Side-chain changes in a minibinder for an SRPBCC family protein

The starting design is a 72-residue minibinder with an N-terminal loop and two helices. It has no reliably predicted position on its target, an SRPBCC family protein from Chlorobiales. All structures and binding changes here are predictions from a computational model, not observations. Each variant is compared with the parent sequence, meaning the best design so far.

Target: MTDVFSSNTIALQSAPKGFVPHVHEYVFTVERPREKVWQWLNSTETFTESQIFPWRVEFVSPDRETPADFRVGVLNVHHGPMMMFSGVLTEIRDNEYRDLQYFYGSYVGSLRWIRPTRLQFWVSDAEGGGTTVKARLESFVLPALAGFWTWAQSLVWKQFPGDIRRAIKA

Starting design: MDFDFSPFKGINYDTPEGKEEAEYALFEILEAGYREHLRDEKGMSEEEIDKILKKPRKIFEKELKEYLKELQ

Backbone model:
């Protein structure tokens, strides 16, 4: 196997001294069709057009010859004040699941307090018509920041149902 | 999202002073939000919150000094 970015090889980051593993899962349901919700989650424009100055979100094709989009092997890069981290898309099952594994960086500050390792998304049909979305973020964090990190992630994810409703007509 | 990031617009990010201003402004915004969460959703007193936030602020100040030295 020559794919160094497979899910079995990307988990190369060891926990820095004094860090502990942290997992946050957020599940929500939105009254929009699964295929449309998936398309929204898997459009690079969703993230590049919603960037908050001065932070940047970029997608980079490793071969330079093909346009970056959401596909296995594409790099996802975040940078700006207090935020520099990079990952690679390692698995995509259309209309179902996406796996992004981070190999470098920190969510808060260039100070490396919170080291993301993996972000996963699932979509499925909800009872009653609509879509259930599950987000799961794995990180290494300083213990004193674990409560903060849980709060910060929940703040971000709880905005998603509203964002989806605004982006996708009922 | 209710966070207002417009104060970052006038910062000169090409200088160490601008980078420091941005880092501190972001920390203050996040600290205020977390303080509000601890107060309103967890029912903590300001004294309890201050104790929780003391170490994160100390870590932030130490790491910011180290970051600014790397820019020299």
């Amino acid at each position: 196997m020559t794919d160094v970015f497979s899910s079995n090889t990307i988990a190369l980051q060891s926990a820095p001294k004094g860090f502990v593993p942290h997992v946050h899962e957020y599940v929500f349901t939105v009254e929009r069709p699964r295929e449309k919700v998936w398309q929204w989650l898997n459009s690079t424009e969703t993230f590049t057009e919603s960037q908050i100055f001065p932070w940047r979100v970029e997608f980079v094709s490793p071969d330079r010859e093909t346009p970056a989009d959401f596909r296995v092997g594409v790099l996802n890069v975040h940078h700006g004040p207090m935020m520099m981290f990079s990952g690679v898309l390692t698995e995509i099952r259309d209309n179902e699941y996406r796996d992004l594994q981070y190999f470098y960086g920190s969510y808060v500050g260039s100070l490396r307090w919170i080291r993301p390792t993996r972000l996963q998304f699932w979509v499925s049909d909800a009872e009653g018509g609509g879509t259930t979305v599950k987000a799961r973020l794995e990180s290494f964090v300083l213990p004193a920041l674990a409560g903060f990190w849980t709060w910060a992630q929940s703040l971000v994810w709880k905005q998603f149902p509203g964002d989806i409703r605004r982006a996708i007509k009922a | 999202m209710d966070f207002d990031f417009s104060p970052f617009k006038g910062i000169n990010y090409d200088t160490p002073e601008g980078k420091e201003e941005a880092e501190y402004a972001l920390f203050e915004i996040l600290e205020a939000g977390y303080r509000e969460h601890l107060r309103d959703e967890k029912g903590m007193s300001e004294e309890e919150i201050d104790k929780i936030l003391k170490k994160p602020r100390k870590i932030f100040e130490k790491e910011l000094k180290e970051y600014l030295k790397e820019l020299q």

The first variant pairs Glu23→Lys, in the binder's first helix, with Glu63→Ala, in its second. Predicted affinity is lower. Two negative charges go and a positive one arrives, but neither design settles on the target, so contacts offer no explanation.

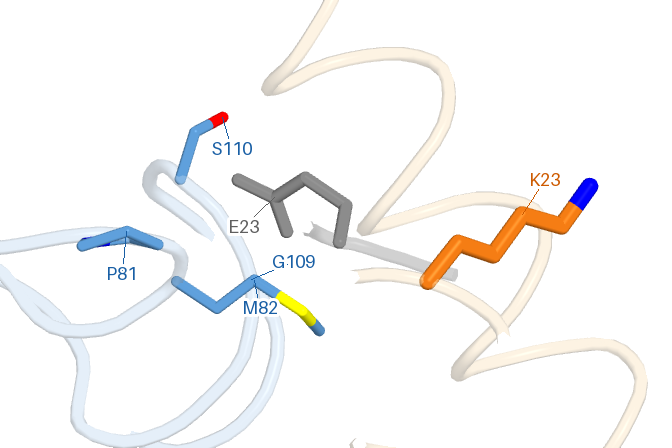
Glu23→Lys near target Pro81, Met82, Gly109 and Ser110, with the old side chain gray, the new one orange and target residues blue. Each close-up shows one of several predicted models, with close polar atoms joined by dashes; the text goes by what most predictions agree on, which may be fewer bonds.

Tyr13→Leu in the loop and Tyr34→Leu in the first helix together give a predicted loss. Two aromatic rings become smaller aliphatic groups, and the binder's placement remains uncertain.

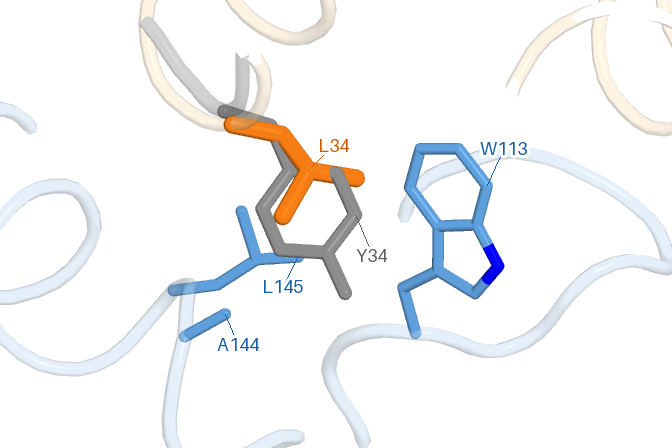
Tyr34→Leu near target Trp113, Ala144 and Leu145, with the old binder overlaid on the new pose.

Lys55→Glu, in the second helix, is favored by the calculation and enters the parent sequence. The binder now takes a defined position, with Glu55 against target Ala144. The charge reversal may suit the local electrostatics, but no salt bridge appears at this residue, and one contact with alanine does not explain the gain.

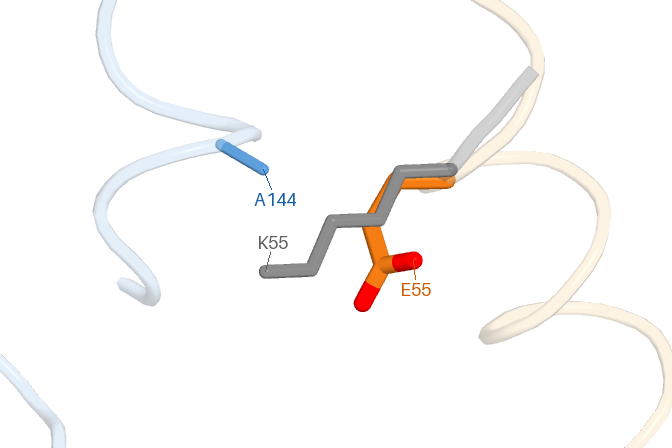
Lys55→Glu beside target Ala144.

Glu23→Gln with Phe60→Thr brings a large predicted loss. In the parent, Glu23 touches target Met82 and Phe60, in the second helix, rests on target Trp113. The variant has no dependable placement. Small, polar threonine probably covers a tryptophan poorly, though either change could be responsible.

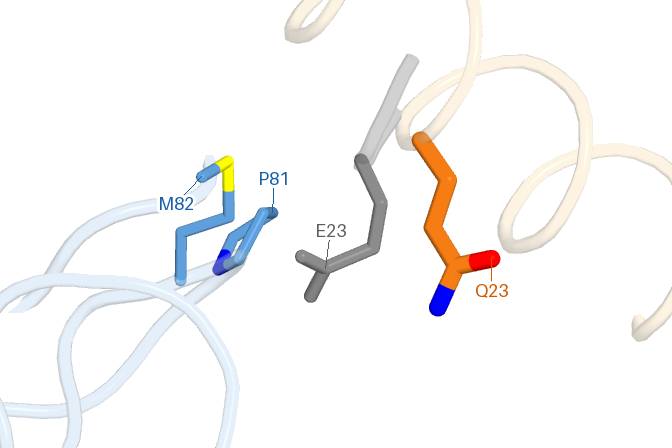
Glu23→Gln near target Pro81 and Met82, with the variant overlaid on the parent's pose.

Combining Tyr13→Glu and Glu55→Asp is expected to hurt greatly. Tyr13 lies against target Pro54 and Pro81, and Glu55 reaches target Ala144, but the variant loses this arrangement. Proline rings pair well with aromatic faces, which glutamate lacks, and aspartate keeps the charge at 55 with less reach. The two effects cannot be separated.

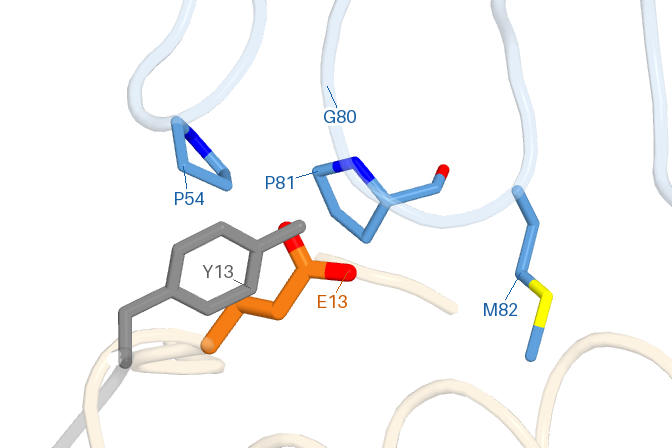
Tyr13→Glu among target Pro54, Gly80, Pro81 and Met82.

With Lys62→Trp, in the second helix, predicted affinity is much lower. Lys62 has no persistent partner on the target, yet with tryptophan the binder's position becomes uncertain. Contacts do not account for this; a bulky ring might disturb the helix or encourage competing placements.

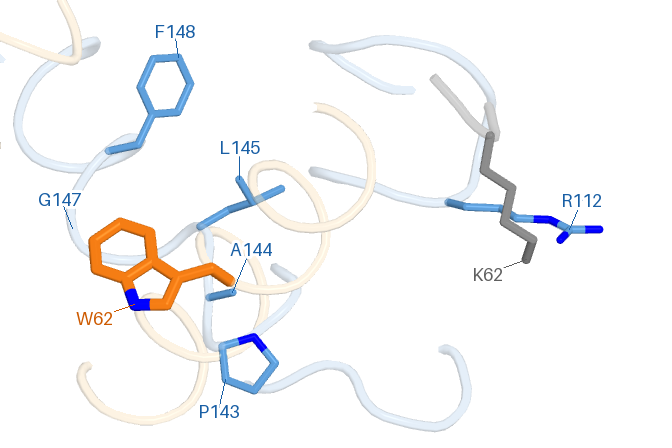
Lys62→Trp with target Arg112 and Pro143 to Leu145, Gly147 and Phe148, the variant overlaid on the parent's pose.

The calculation disfavors Glu55→Ser with Glu63→Lys. In the parent, Glu63 forms a salt bridge with target Arg112 and touches target Trp113, while Glu55 meets target Ala144. The variant has no clear binding position. Lysine could repel the arginine, although shortening residue 55 may also matter.

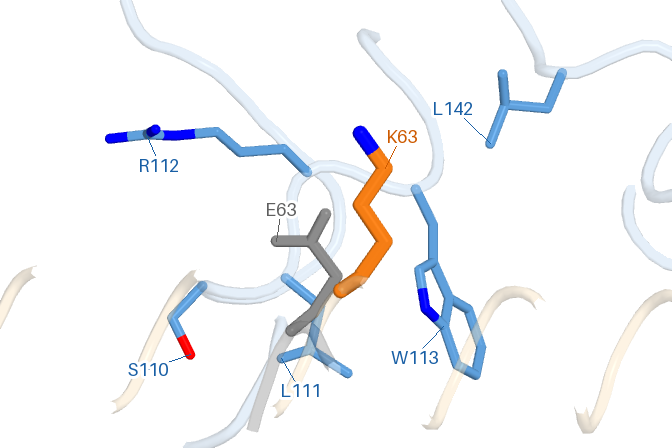
Glu63→Lys near target Ser110, Leu111, Arg112, Trp113 and Leu142.

Phe3→Leu in the loop and Pro56→Ile in the second helix produce a large predicted gain, and both are carried forward. Pro56 touches only target Leu145, whereas Ile56 also reaches target Trp113. Isoleucine offers a larger nonpolar surface and restores the backbone NH that proline lacks, which may steady the helix. Leu3 gives up the contact Phe3 has with target Leu155. Elsewhere, binder Tyr13, Phe27 and Leu30 gain target Gly80, Met82 and Trp151, respectively, while Glu23 leaves Met82. Position 56 looks the likelier source of the gain, but neither change is tried alone.

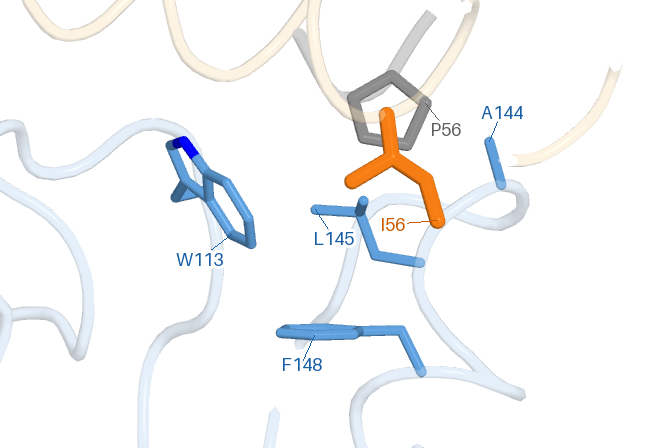
Pro56→Ile among target Trp113, Ala144, Leu145 and Phe148.

Phe5→Val with Phe60→Tyr is strongly disfavored by the calculation. Phe5, in the loop, contacts target Ile52 and Trp55, and Phe60 nestles among target Met82, Val108 and Trp113. Neither replacement keeps a stable contact. The binder shifts, and its Phe8 and Tyr13 both leave target Pro54. Valine may be too short, and tyrosine's hydroxyl may be hard to bury in so nonpolar a site.

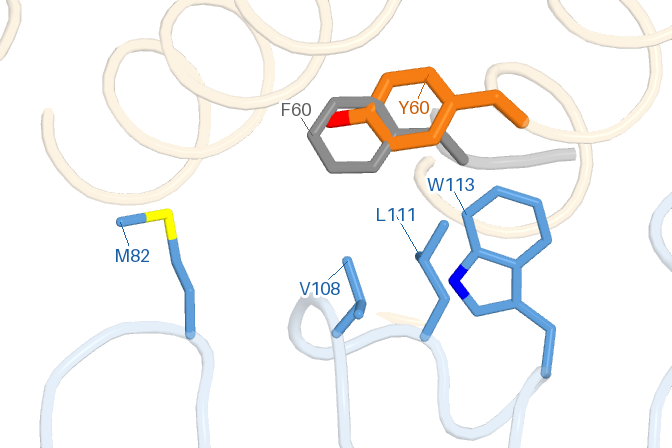
Phe60→Tyr near target Met82, Val108, Leu111 and Trp113.

Predicted affinity falls sharply for Leu30→Ile with Phe60→Trp. In the parent, Leu30 in the first helix sits against target Phe148 and Trp151, and Phe60 occupies its hydrophobic site. The variant cannot be placed reliably. Both replacements are hydrophobic, so shape is the likely problem: isoleucine branches nearer the backbone, and tryptophan needs more room.

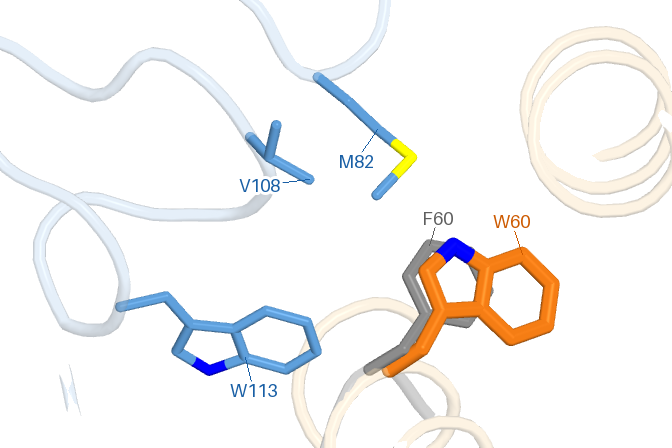
Phe60→Trp beside target Met82, Val108 and Trp113.

Tyr34→Ile together with Glu63→Asp gives a large predicted loss. Tyr34 spans target Gly147, Phe148 and Trp151 and hydrogen bonds to the Phe148 backbone, while Glu63 touches target Arg112. The variant has no settled position. Isoleucine supplies neither ring nor hydroxyl, and aspartate is shorter than glutamate, so both may contribute.

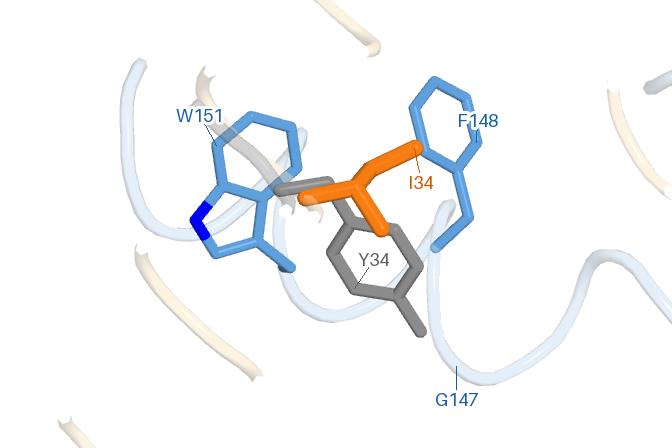
Tyr34→Ile near target Gly147, Phe148 and Trp151, with the variant overlaid on the parent's pose.

The loop changes Phe8→His and Ile11→Val are expected to hurt considerably. Phe8 covers target Pro54 and Trp55, but histidine keeps only Trp55, and valine loses the faint contact of Ile11 with target Phe53. Binder Phe5, Tyr13 and Glu23 also lose target Ile52, Gly80 and Pro81, respectively. A more polar residue beside a shorter one seems to loosen the whole loop.

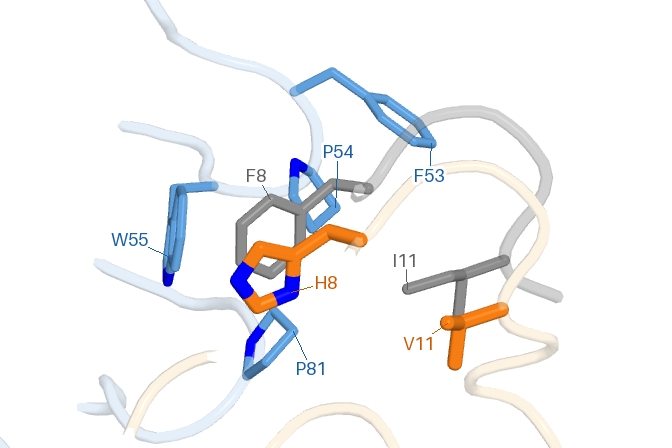
Phe8→His and Ile11→Val near target Phe53, Pro54, Trp55 and Pro81.

For Ile59→Lys, in the second helix, the predicted loss is large. Ile59 fits among target Trp113, Leu142 and Leu145, whereas lysine retains only Trp113. The binder moves: Glu23 gains target Met82 and a hydrogen bond to the target Ser110 backbone, but loop residues lose target Ile52 and Pro54. This single change suggests that the hydrophobic cluster tolerates a charge poorly.

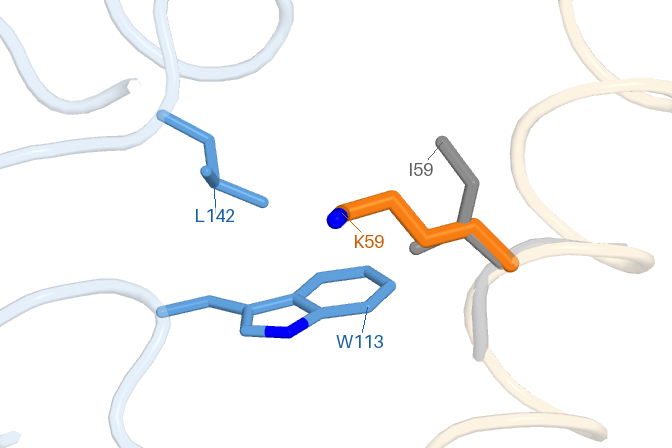
Ile59→Lys near target Trp113 and Leu142, with the old binder overlaid on the new pose.

Predicted affinity is higher with Phe8→Met and Tyr13→Trp, and both join the parent sequence. Met8 keeps target Pro54 and Trp55 and adds Pro81. Trp13 meets the same target residues as tyrosine: Pro54, Gly80 and Pro81. Flexible methionine and a broader ring may cover the prolines more fully, though their separate shares are unknown.

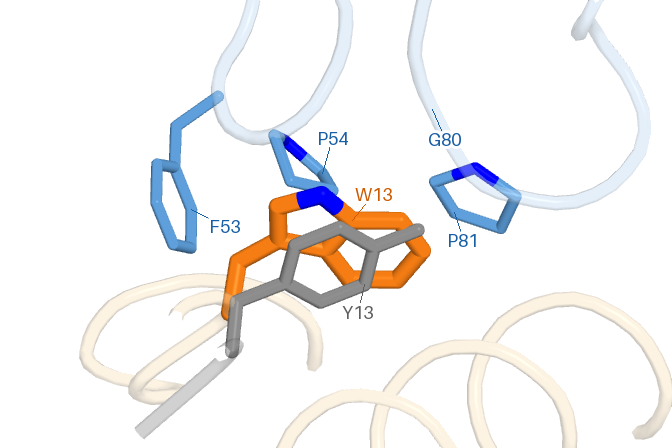
Tyr13→Trp among target Phe53, Pro54, Gly80 and Pro81.

Met1→Leu with Glu23→Leu is about neutral in the calculation, and the parent stays. Either residue at the N-terminus only grazes target Leu155. Leu23 adds target Met82 to the Pro81 contact of glutamate. Binder Glu66 gains a salt bridge with target Arg112, but binder Lys62 approaches that same positive charge. Trp13 trades target Gly80 for Trp55, while Phe5 and Leu26 lose target Trp55 and Pro81, respectively. These gains and losses may cancel.

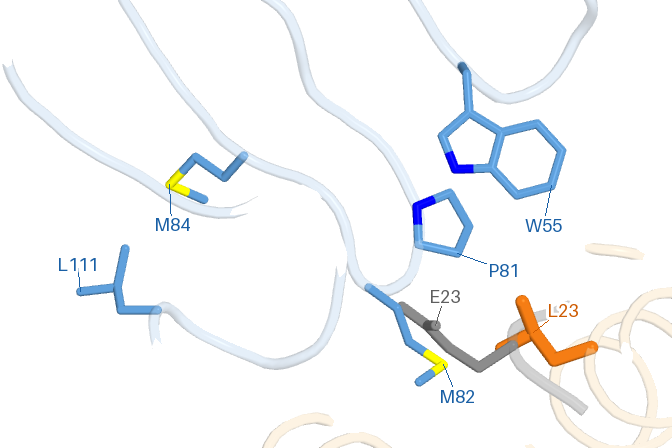
Glu23→Leu near target Trp55, Pro81, Met82, Met84 and Leu111.

Ile56→Gln is expected to hurt. Isoleucine in this parent touches target Trp113, Leu145 and Phe148, while glutamine keeps only Leu145. Binder Phe27 and Phe60 also lose target Trp113, and Ile59 loses target Leu142. Glutamine suits a helix, so the result suggests that nonpolar packing matters here, beyond simply replacing proline.

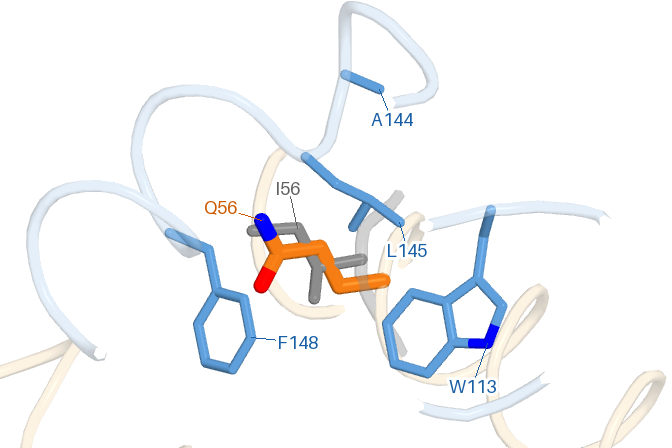
Ile56→Gln among target Trp113, Ala144, Leu145 and Phe148.

Met1→Leu with Ala25→Glu leaves predicted affinity about unchanged and is not kept. The glancing contact with target Leu155 disappears, and residue 25, in the first helix, stays clear of the target in both designs. Both positions appear peripheral.

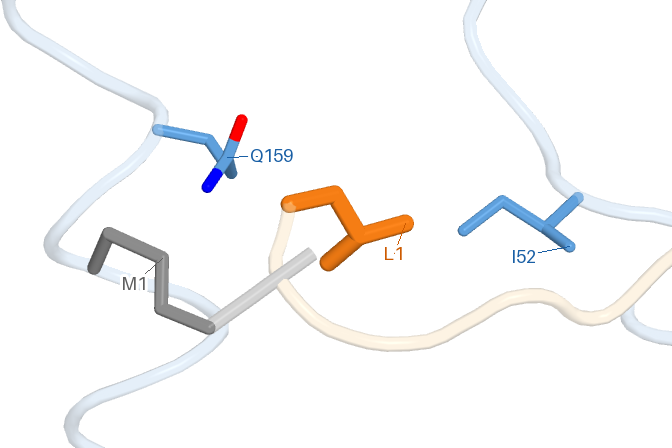
Met1→Leu near target Ile52 and Gln159, with the old binder overlaid on the new pose.

The best design carries Phe3→Leu, Phe8→Met, Tyr13→Trp, Lys55→Glu and Pro56→Ile. Its predicted affinity is far higher than that of the start, and its interface is modelled with confidence, now with Leu3 touching target Leu155.

Final design: MDLDFSPMKGINWDTPEGKEEAEYALFEILEAGYREHLRDEKGMSEEEIDKILKEIRKIFEKELKEYLKELQ

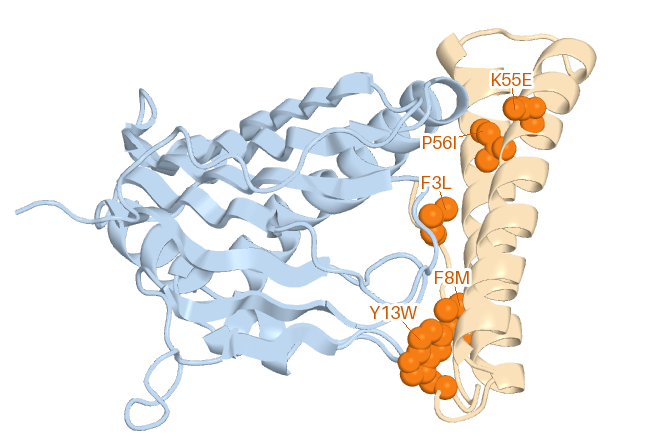
The final complex, with the target pale blue, the binder pale orange and side chains that differ from the start as orange spheres.

The predictions favor a largely hydrophobic binder face covering three target patches. Target Trp113, Leu142, Leu145 and Met82 take aliphatic side chains at binder positions 56 and 59, where single changes give the clearest evidence, alongside Phe27 and Phe60. Target Phe148 and Trp151 take binder Leu30 and Tyr34, with its backbone hydrogen bond. Target Pro54, Trp55 and Pro81 are covered by large nonpolar side chains from binder Phe5, Met8, Trp13 and Leu26. At the edge, the calculation prefers glutamate to lysine at binder position 55 and, less certainly, keeping Glu63 near target Arg112.

The predictions argue against glutamine at binder position 56, lysine at 59 and tryptophan at 62. On the evidence of paired changes only, they also discourage replacing Phe60, removing the ring at 13 or 34, and putting small or polar residues at 5 and 8.